The target was a DUF6527 family protein from Pseudomonadota.

Target sequence: MGGFTRISSILEKSGGMIFFECPGCSMLHGVNVEAEGRPRWGWNGSVDKPTFTPSIMVQFEQGEPPCTDLEMAEKIHRGEVVQTRVAKVCHSFVTDGRIQFLNDCTHHLAGQTVVIPPLEDDA

Starting nanobody, numbered sequentially along the chain: QVQLQESGGGLVQPGGSLRLSCTASESSVKIFYVGWYRQISGKERELVARIYIDTGSTDYSDSVKGRFTITRDNTKNTVYLQMNSLKRGDTAVYYCNARILQGYIAQKIWGQGTQVTVSS

This is the structural model for those sequences.
């Protein structure tokens, strides 16, 4: 449904890409694990305790505060929240189902290691 | 970064029609689906309609079936919600959302909303 297939409580798959929730960015991060894709990550094949190699570096812009649900959208509509555009960096290692965030992350979990959270239902 | 912009809201008489538009700011992202939600004052939010971009498949809430039609124009990166036979109970702020992929980031993004008021 929608081009994504849930493969565990923490992973979704779309094509040759595996996605997991990043609690620092509040977004799904994806890695290509198919041999023909570029760039390609190694995957230990575990859907419950994934390891991806090498590190994952994501750079993007995001509205701050992020508009991630309908409640926030309503606040922005009413003028109670005004967003600005902010550059973001998320740099991590994923090992045995845990995300180790490096210190160059721009979010609040920089330098911390956390368990990959369960994915939310998409509806 | 991708943003969604709603337009087409306004004031209309009962039985009238409006067409809402939801336009993505960048054409280079992959969009999996676009949905319209509404927030009626004092009520829980609800999904109104959704369209899956690759297949054209659609879902509608029972409250709008037969009256509203969601369509897409891939050449303009725009999704429309045609709202016919409007009722006072359709008064709400209407929000579009989309699930997109840009590079290695998948996310749900929301527009800022457009007001629809059905009043005599």
């Amino acid at each position: 449904m929608g081009g994504f297939t849930r493969i565990s409580s923490i992973l979704e798959k779309s094509g040759g890409m595996i996605f997991f929730e990043c609690p620092g960015c509040s977004m799904l991060h994806g890695v290509n694990v198919e041999a023909e894709g570029r760039p390609r990550w190694g995957w230990n094949g575990s859907v419950d305790k994934p390891t991806f190699t090498p590190s994952i570096m994501v750079q993007f812009e995001q509205g701050e505060p992020p508009c991630t649900d309908l409640e926030m959208a309503e606040k922005i509509h009413r003028g109670e929240v005004v967003q600005t555009r902010v550059a973001k960096v998320c740099h991590s290692f994923v090992t045995d189902g845990r995300i180790q965030f490096l210190n160059d992350c721009t979010h609040h979990l920089a330098g911390q290691t956390v368990v990959i959270p369960p994915l939310e239902d998409d509806a | 970064q991708v943003q969604l912009q709603e337009s087409g809201g306004g004031l209309v008489q009962p039985g009238g029609s409006l067409r809402l538009s939801c336009t993505a700011s960048e054409s280079s992202v992959k969009i999996f689906y676009v949905g319209w939600y509404r927030q009626i004052s004092g009520k829980e939010r609800e999904l109104v309609a959704r369209i899956y971009i690759d297949t054209g498949s659609t879902d509608y809430s029972d409250s709008v079936k037969g009256r509203f039609t969601i369509t897409r124009d891939n050449t303009k990166n725009t999704v429309y919600l045609q709202m016919n036979s409007l009722k006072r109970g359709d008064t709400a702020v209407y929000y579009c959302n989309a699930r997109i992929l840009q590079g290695y980031i998948a996310q749900k993004i929301w527009g800022q909303g457009t007001q629809v008021t059905v009043s005599s």

All structures and binding changes were computed predictions, and none was confirmed by measurement.

For the Y52R/T55S/Y104P variant, predicted affinity rose relative to the starting nanobody. In CDR3, Y104 had lain against target M17, G30, P39 and W41 and hydrogen-bonded to the backbone of target R38. Proline gave up these contacts but kept a backbone hydrogen bond with G30, and its rigid ring may have steadied the loop. In CDR2, R52 lost the tyrosine's contacts with target M1 and G2, while position 55 had no stable contact in either form. No single mutation could be credited, and all three entered the working design.

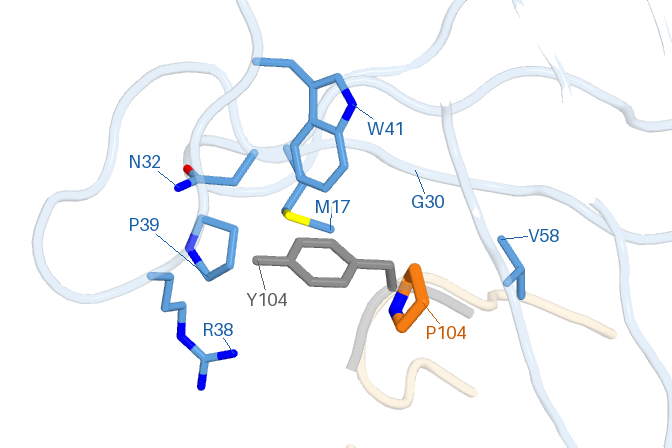
Y104P near target M17, G30, R38, P39 and W41, with the old side chain gray, the new one orange and target residues blue. Throughout, dashed lines are the polar contacts of just the one model drawn; the description keeps to bonds found in a majority of the models.

The R99I/A106L variant was expected to bind far less strongly than the working design. In CDR3, R99 had formed salt bridges with target E12 and D122, and A106 had sat against target F4, F19 and L28. The variant could not be placed reliably, but removing a positive charge beside two acidic residues was a plausible cause.

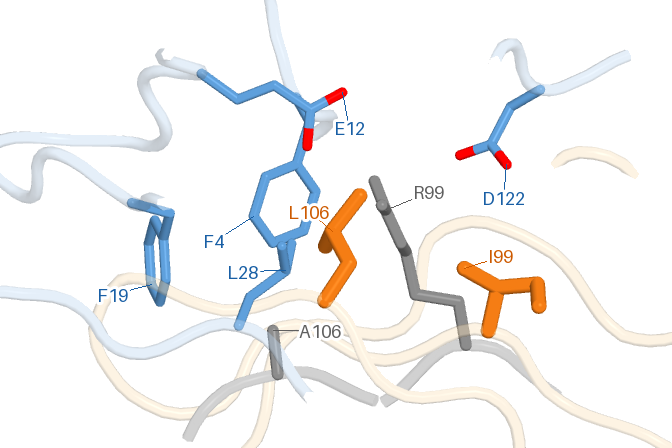
R99I and A106L overlaid on the earlier pose, with target F4, E12, F19, L28 and D122.

D54E was assessed next, and the predicted verdict was a loss. CDR2 residue D54 had rested against target G3, whereas glutamate only grazed it, suggesting that the longer side chain fitted less well despite its identical charge. A new hydrogen bond between binder Q1 and target R85 did not compensate.

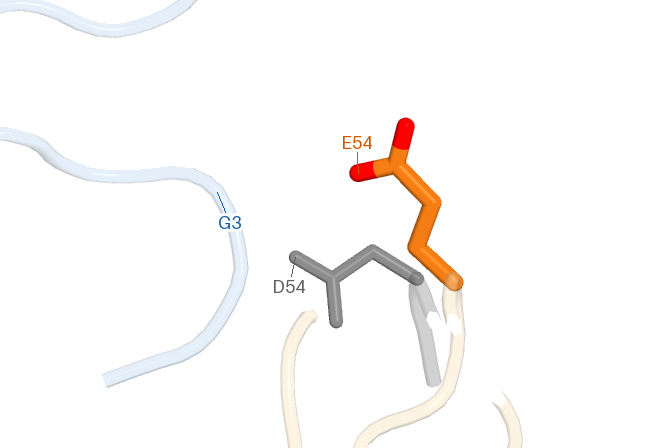
D54E beside target G3, with the earlier binder overlaid on the new pose.

Against the working design, F32L was computed to be far worse. The aromatic ring of CDR1 residue F32 had covered target G2, G3 and F4. Leucine offered less flat surface for this stretch, although no dependable model of the complex emerged to show what had changed.

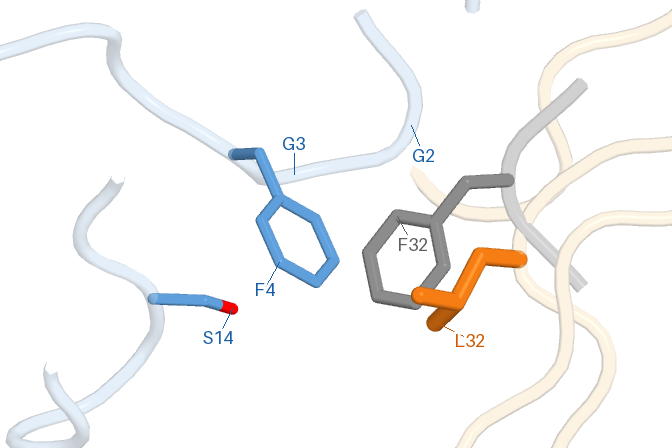
F32L with target G2, G3, F4 and S14.

For the F32L/A106K variant, modelled affinity rose above that of the working design. K106 retained alanine's contacts with target F4, F19 and L28 and its backbone hydrogen bond with L28, and added a salt bridge to target E12. Lysine appeared to suit this site because its hydrocarbon stem could lie along the nonpolar residues while its charged tip reached the acid. Binder R99 released E12 and F4, binder L101 gained contact with F4, and L32 touched only F4. Because F32L alone had been damaging, the reversal was attributable to A106K, at least alongside L32. Both mutations were carried forward.

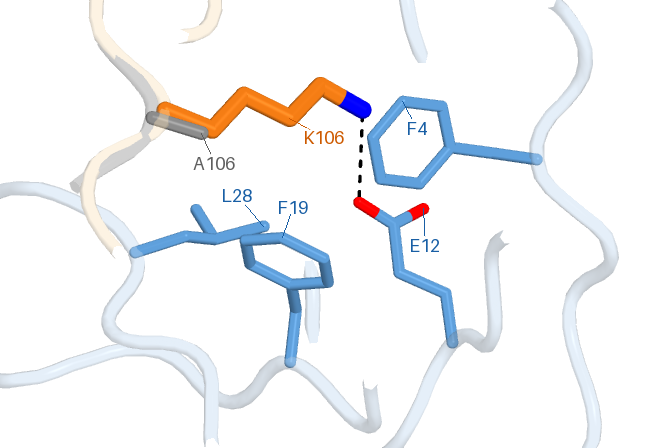
A106K with target F4, E12, F19 and L28.

The D54E/R99D/P104S variant was predicted to bind much more weakly. R99D put a negative charge where arginine had paired with target D122, P104S removed the ring beside target G30, and D54E lengthened a residue that only brushed target G3. Charge repulsion may have contributed, but the binding geometry was uncertain and the effects could not be separated.

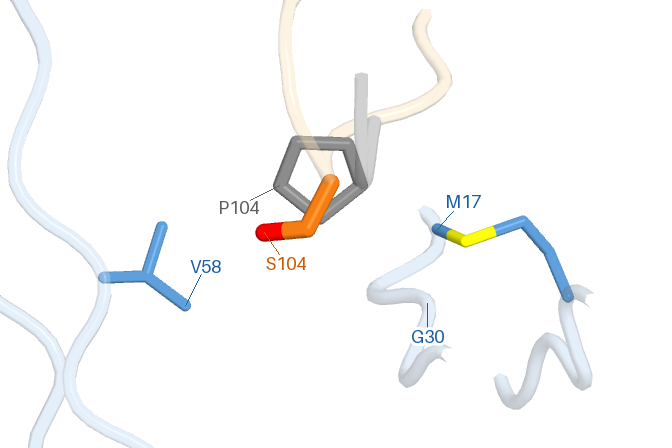
P104S with target M17, G30 and V58.

Evaluation of P104Y/K106V/Q107M returned a large predicted loss. V106 preserved the contacts with target F4, F19 and L28 but could not form the salt bridge to target E12, which passed back to binder R99. Y104 kept the backbone bond with target G30 and touched target M17, while M107 lay against target M27 as glutamine had. Binder framework residue R45 also lost contact with target E71 and E74, including a salt bridge to the latter. Nonpolar contact alone seemed insufficient at position 106, although the accompanying changes left this open.

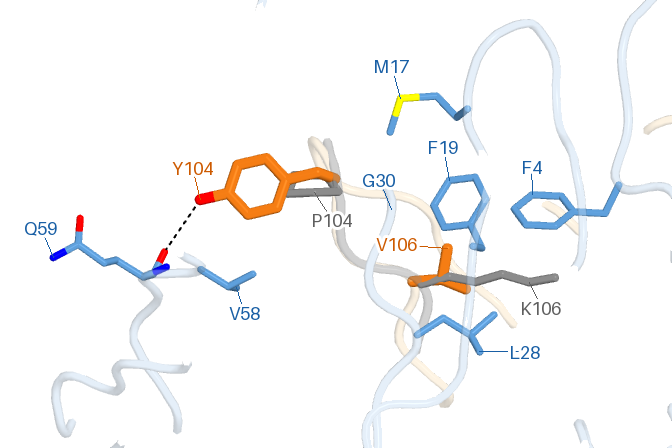
K106V and P104Y with target F4, M17, F19, L28 and G30.

Compared with the working design, P104Y/K106R was predicted to be far worse. Both mutations enlarged CDR3 side chains, one beside target G30 and the other beside target E12 and F19. Keeping the positive charge at position 106 was not enough in this combination, and no reliable arrangement was found to explain why.

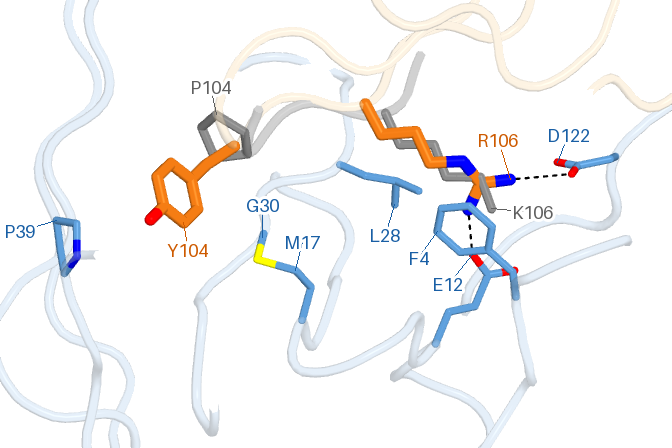
K106R and P104Y with target F4, E12, M17, L28 and G30.

For the P104Y/I105V/K106Y variant, predicted affinity fell sharply. Binder I105 had occupied a hydrophobic patch formed by target M27, V58 and F60, and valine offered one carbon fewer to fill it. The flanking tyrosines added bulk and removed both the proline constraint and the charge facing target E12. Any of these could have mattered, as the variant's placement remained unresolved.

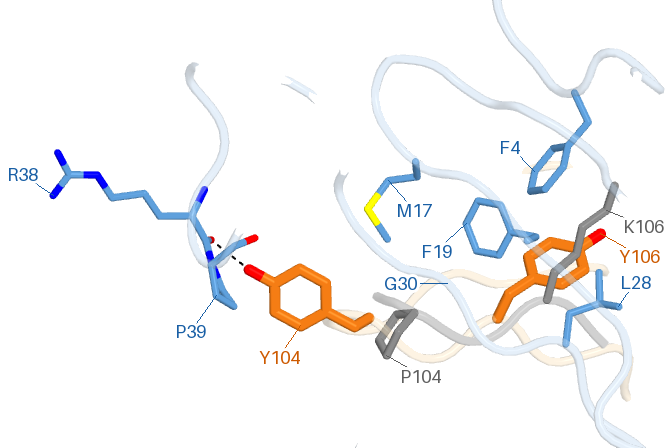
K106Y and P104Y with target F4, M17, F19, L28 and G30.

The S28D/S57R/I100T variant was expected to bind far less strongly. None of the original residues, in CDR1, CDR2 and CDR3 respectively, had maintained contact with the target, and the variant lacked a credible binding mode. The contacts did not explain this result.

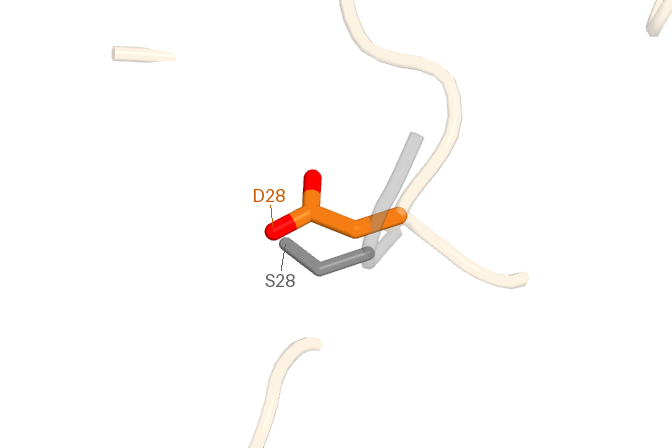
S28D, with no target residue near enough to be drawn.

For Y33T/L101K/P104I, the computed verdict was a large loss. CDR1 residue Y33 had touched target A123, while in CDR3, L101 had leaned on target F4 and F19 and P104 on target G30. A charge in place of leucine may have been poorly tolerated beside the two aromatic rings, but the model was too uncertain to single out a cause.

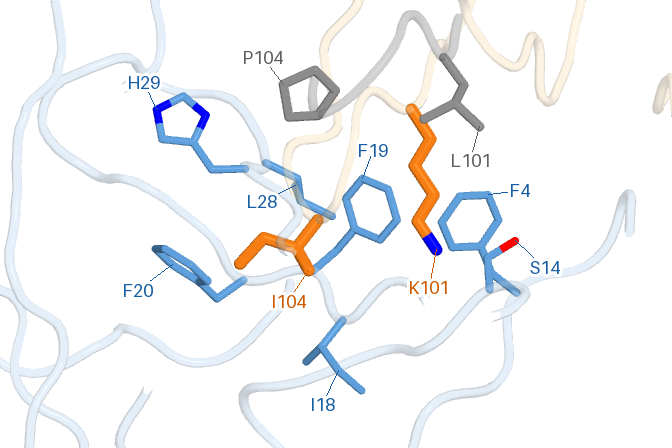
P104I and L101K overlaid on the earlier pose, with target F4, F19, L28 and H29.

Set against the working design, P104L alone came out far worse in the prediction. Proline had rested on target G30 and shared a backbone hydrogen bond with it. The leucine variant could not be positioned with confidence. Since leucine is also nonpolar, the result suggested that proline's compact shape or backbone restraint mattered more than hydrophobicity.

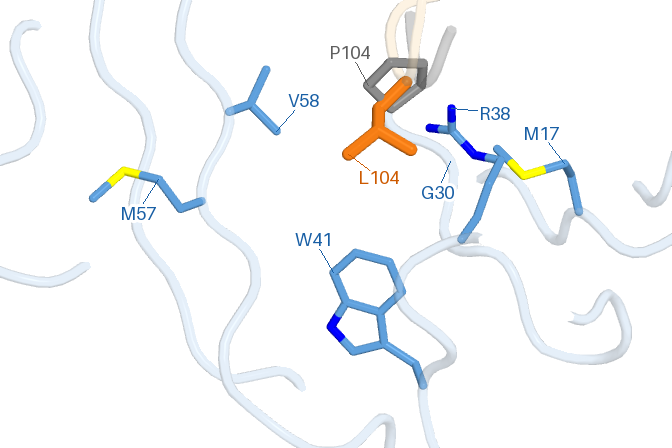
P104L with target M17, G30, R38, W41 and V58.

For the K106R variant, computed affinity dropped steeply, and no trustworthy complex was obtained. Arginine retained the charge that had paired with target E12, so charge alone did not account for the preference for lysine. Its longer side chain and broad, flat tip may have fitted poorly among target F4, F19 and L28.

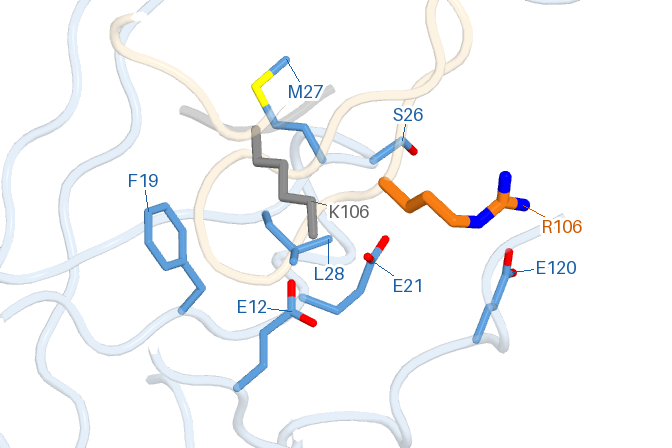
K106R overlaid on the earlier pose, with target E12, F19, M27 and L28.

The R99E/I105L variant was predicted to bind much less tightly. R99E reversed the charge facing target D122, and I105L moved the branch point of the side chain lying on target M27, V58 and F60. Repulsion and a poorer hydrophobic fit were both reasonable explanations, but the variant gave no settled structure in which to check them.

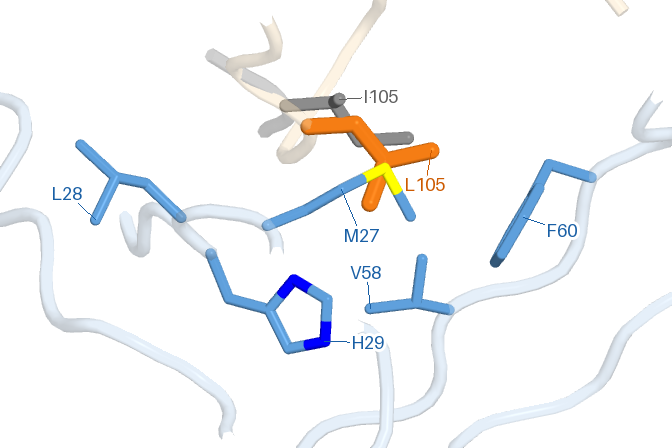
I105L with target M27, L28, H29, V58 and F60.

Assessment of Y33L/G103A/K106G gave a large predicted loss. K106G deleted the side chain that had spanned target F4, F19 and L28 and reached E12, and probably loosened CDR3 as well. G103A added a methyl group where the loop had skimmed target M17 and F19, and Y33L replaced the ring beside target A123. The missing lysine was a likely contributor, though the new contacts could not be established.

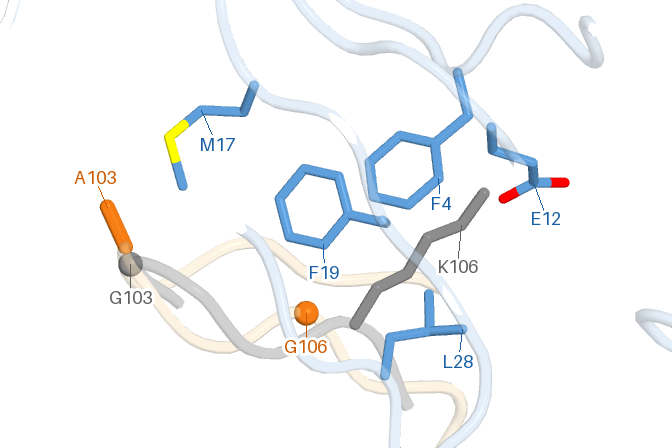
K106G and G103A with target F4, E12, M17, F19 and L28.

Relative to the working design, K30Q was computed to be better. The mutation exchanged a positive CDR1 side chain for a neutral polar one. Neither residue made lasting contact with the target, so the contacts offered no explanation for the gain. K30Q joined the working design.

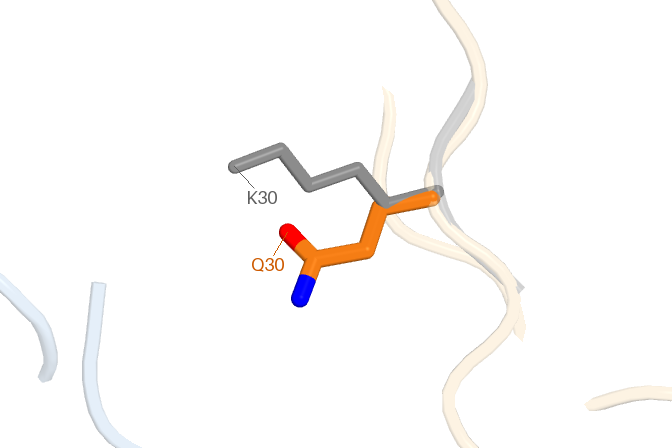
K30Q, with no target residue within drawing range.

For the Y33I/D54E variant, predicted affinity fell far below that of the working design. Binder Y33 had made only glancing contact with target D122, and isoleucine made no stable contact, while binder E54 settled against target G2. These small shifts did not account for the size of the loss, although D54E had also been unfavorable on its own.

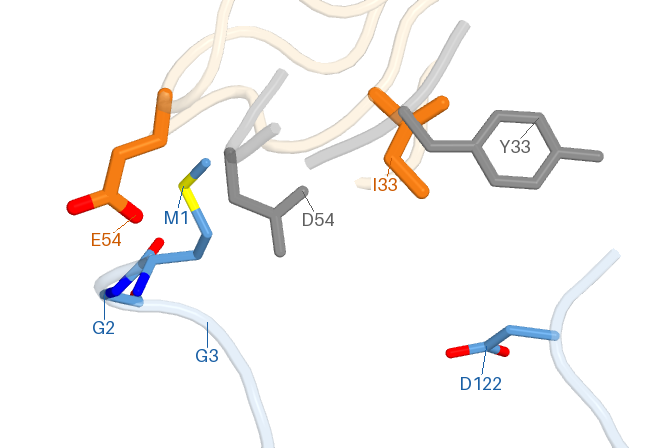
D54E and Y33I with target M1, G2, G3 and D122.

The S57T/R99D/P104S variant was expected to bind far more weakly. D99 lost the salt bridge to target D122 and found no other partner there. S104 kept the backbone hydrogen bond with target G30 and lay against that residue, while CDR2 position 57 still made no persistent contact. The lost charge pair and a more flexible CDR3 were the likeliest causes, but their shares were unknown.

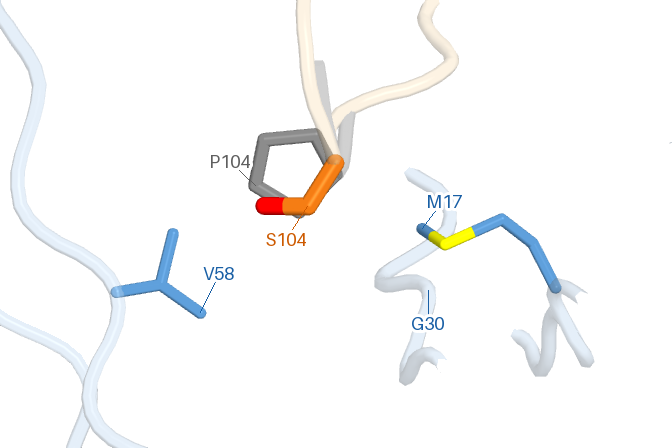
P104S beside target M17, G30 and V58.

The best design overall carried K30Q, F32L, Y52R, T55S, Y104P and A106K. It was predicted to bind far better than the starting nanobody, and its interface was modelled with moderate confidence.

Final sequence: QVQLQESGGGLVQPGGSLRLSCTASESSVQILYVGWYRQISGKERELVARIRIDSGSTDYSDSVKGRFTITRDNTKNTVYLQMNSLKRGDTAVYYCNARILQGPIKQKIWGQGTQVTVSS

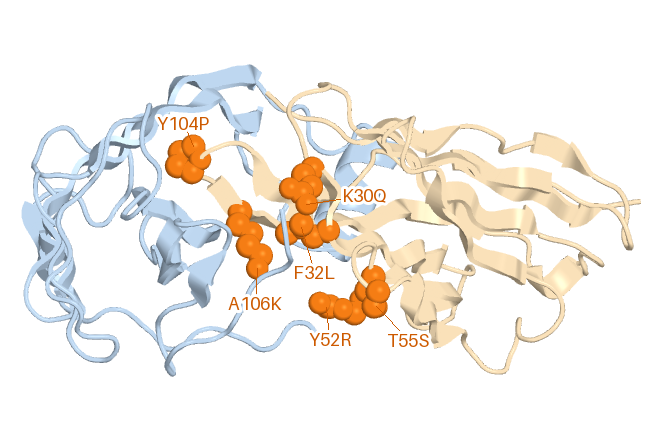
The whole final complex, with the target pale blue, the binder pale orange and side chains that differ from the start as orange spheres.

The predictions favored a binder whose CDR3 combined backbone hydrogen bonds, nonpolar contact and precisely placed positive charge. Single mutations supported two preferences most directly: lysine at 106, lying along target F4, F19 and L28 and pairing with E12, and proline at 104, bonded through its backbone to target G30. Combined mutations pointed less directly to arginine at 99 for target D122, leucine at 101 for target F4 and F19, and isoleucine at 105 for target M27, V58 and F60. Binder L32 touched target F4 but was favored only together with K106, and binder Q107 rested on target M27. Framework residues Q39, R45, V93, Y95, W110 and Q112 formed a second surface against the largely helical target segment from C67 to H77, and were never varied.

The predictions disfavored arginine at 106, leucine at 104 and glutamate at 54, along with every combination that replaced K106 or P104, removed the positive charge at 99 or put one at 101. Positions without stable target contacts also called for care, since mutations there produced both a predicted gain and a large predicted loss.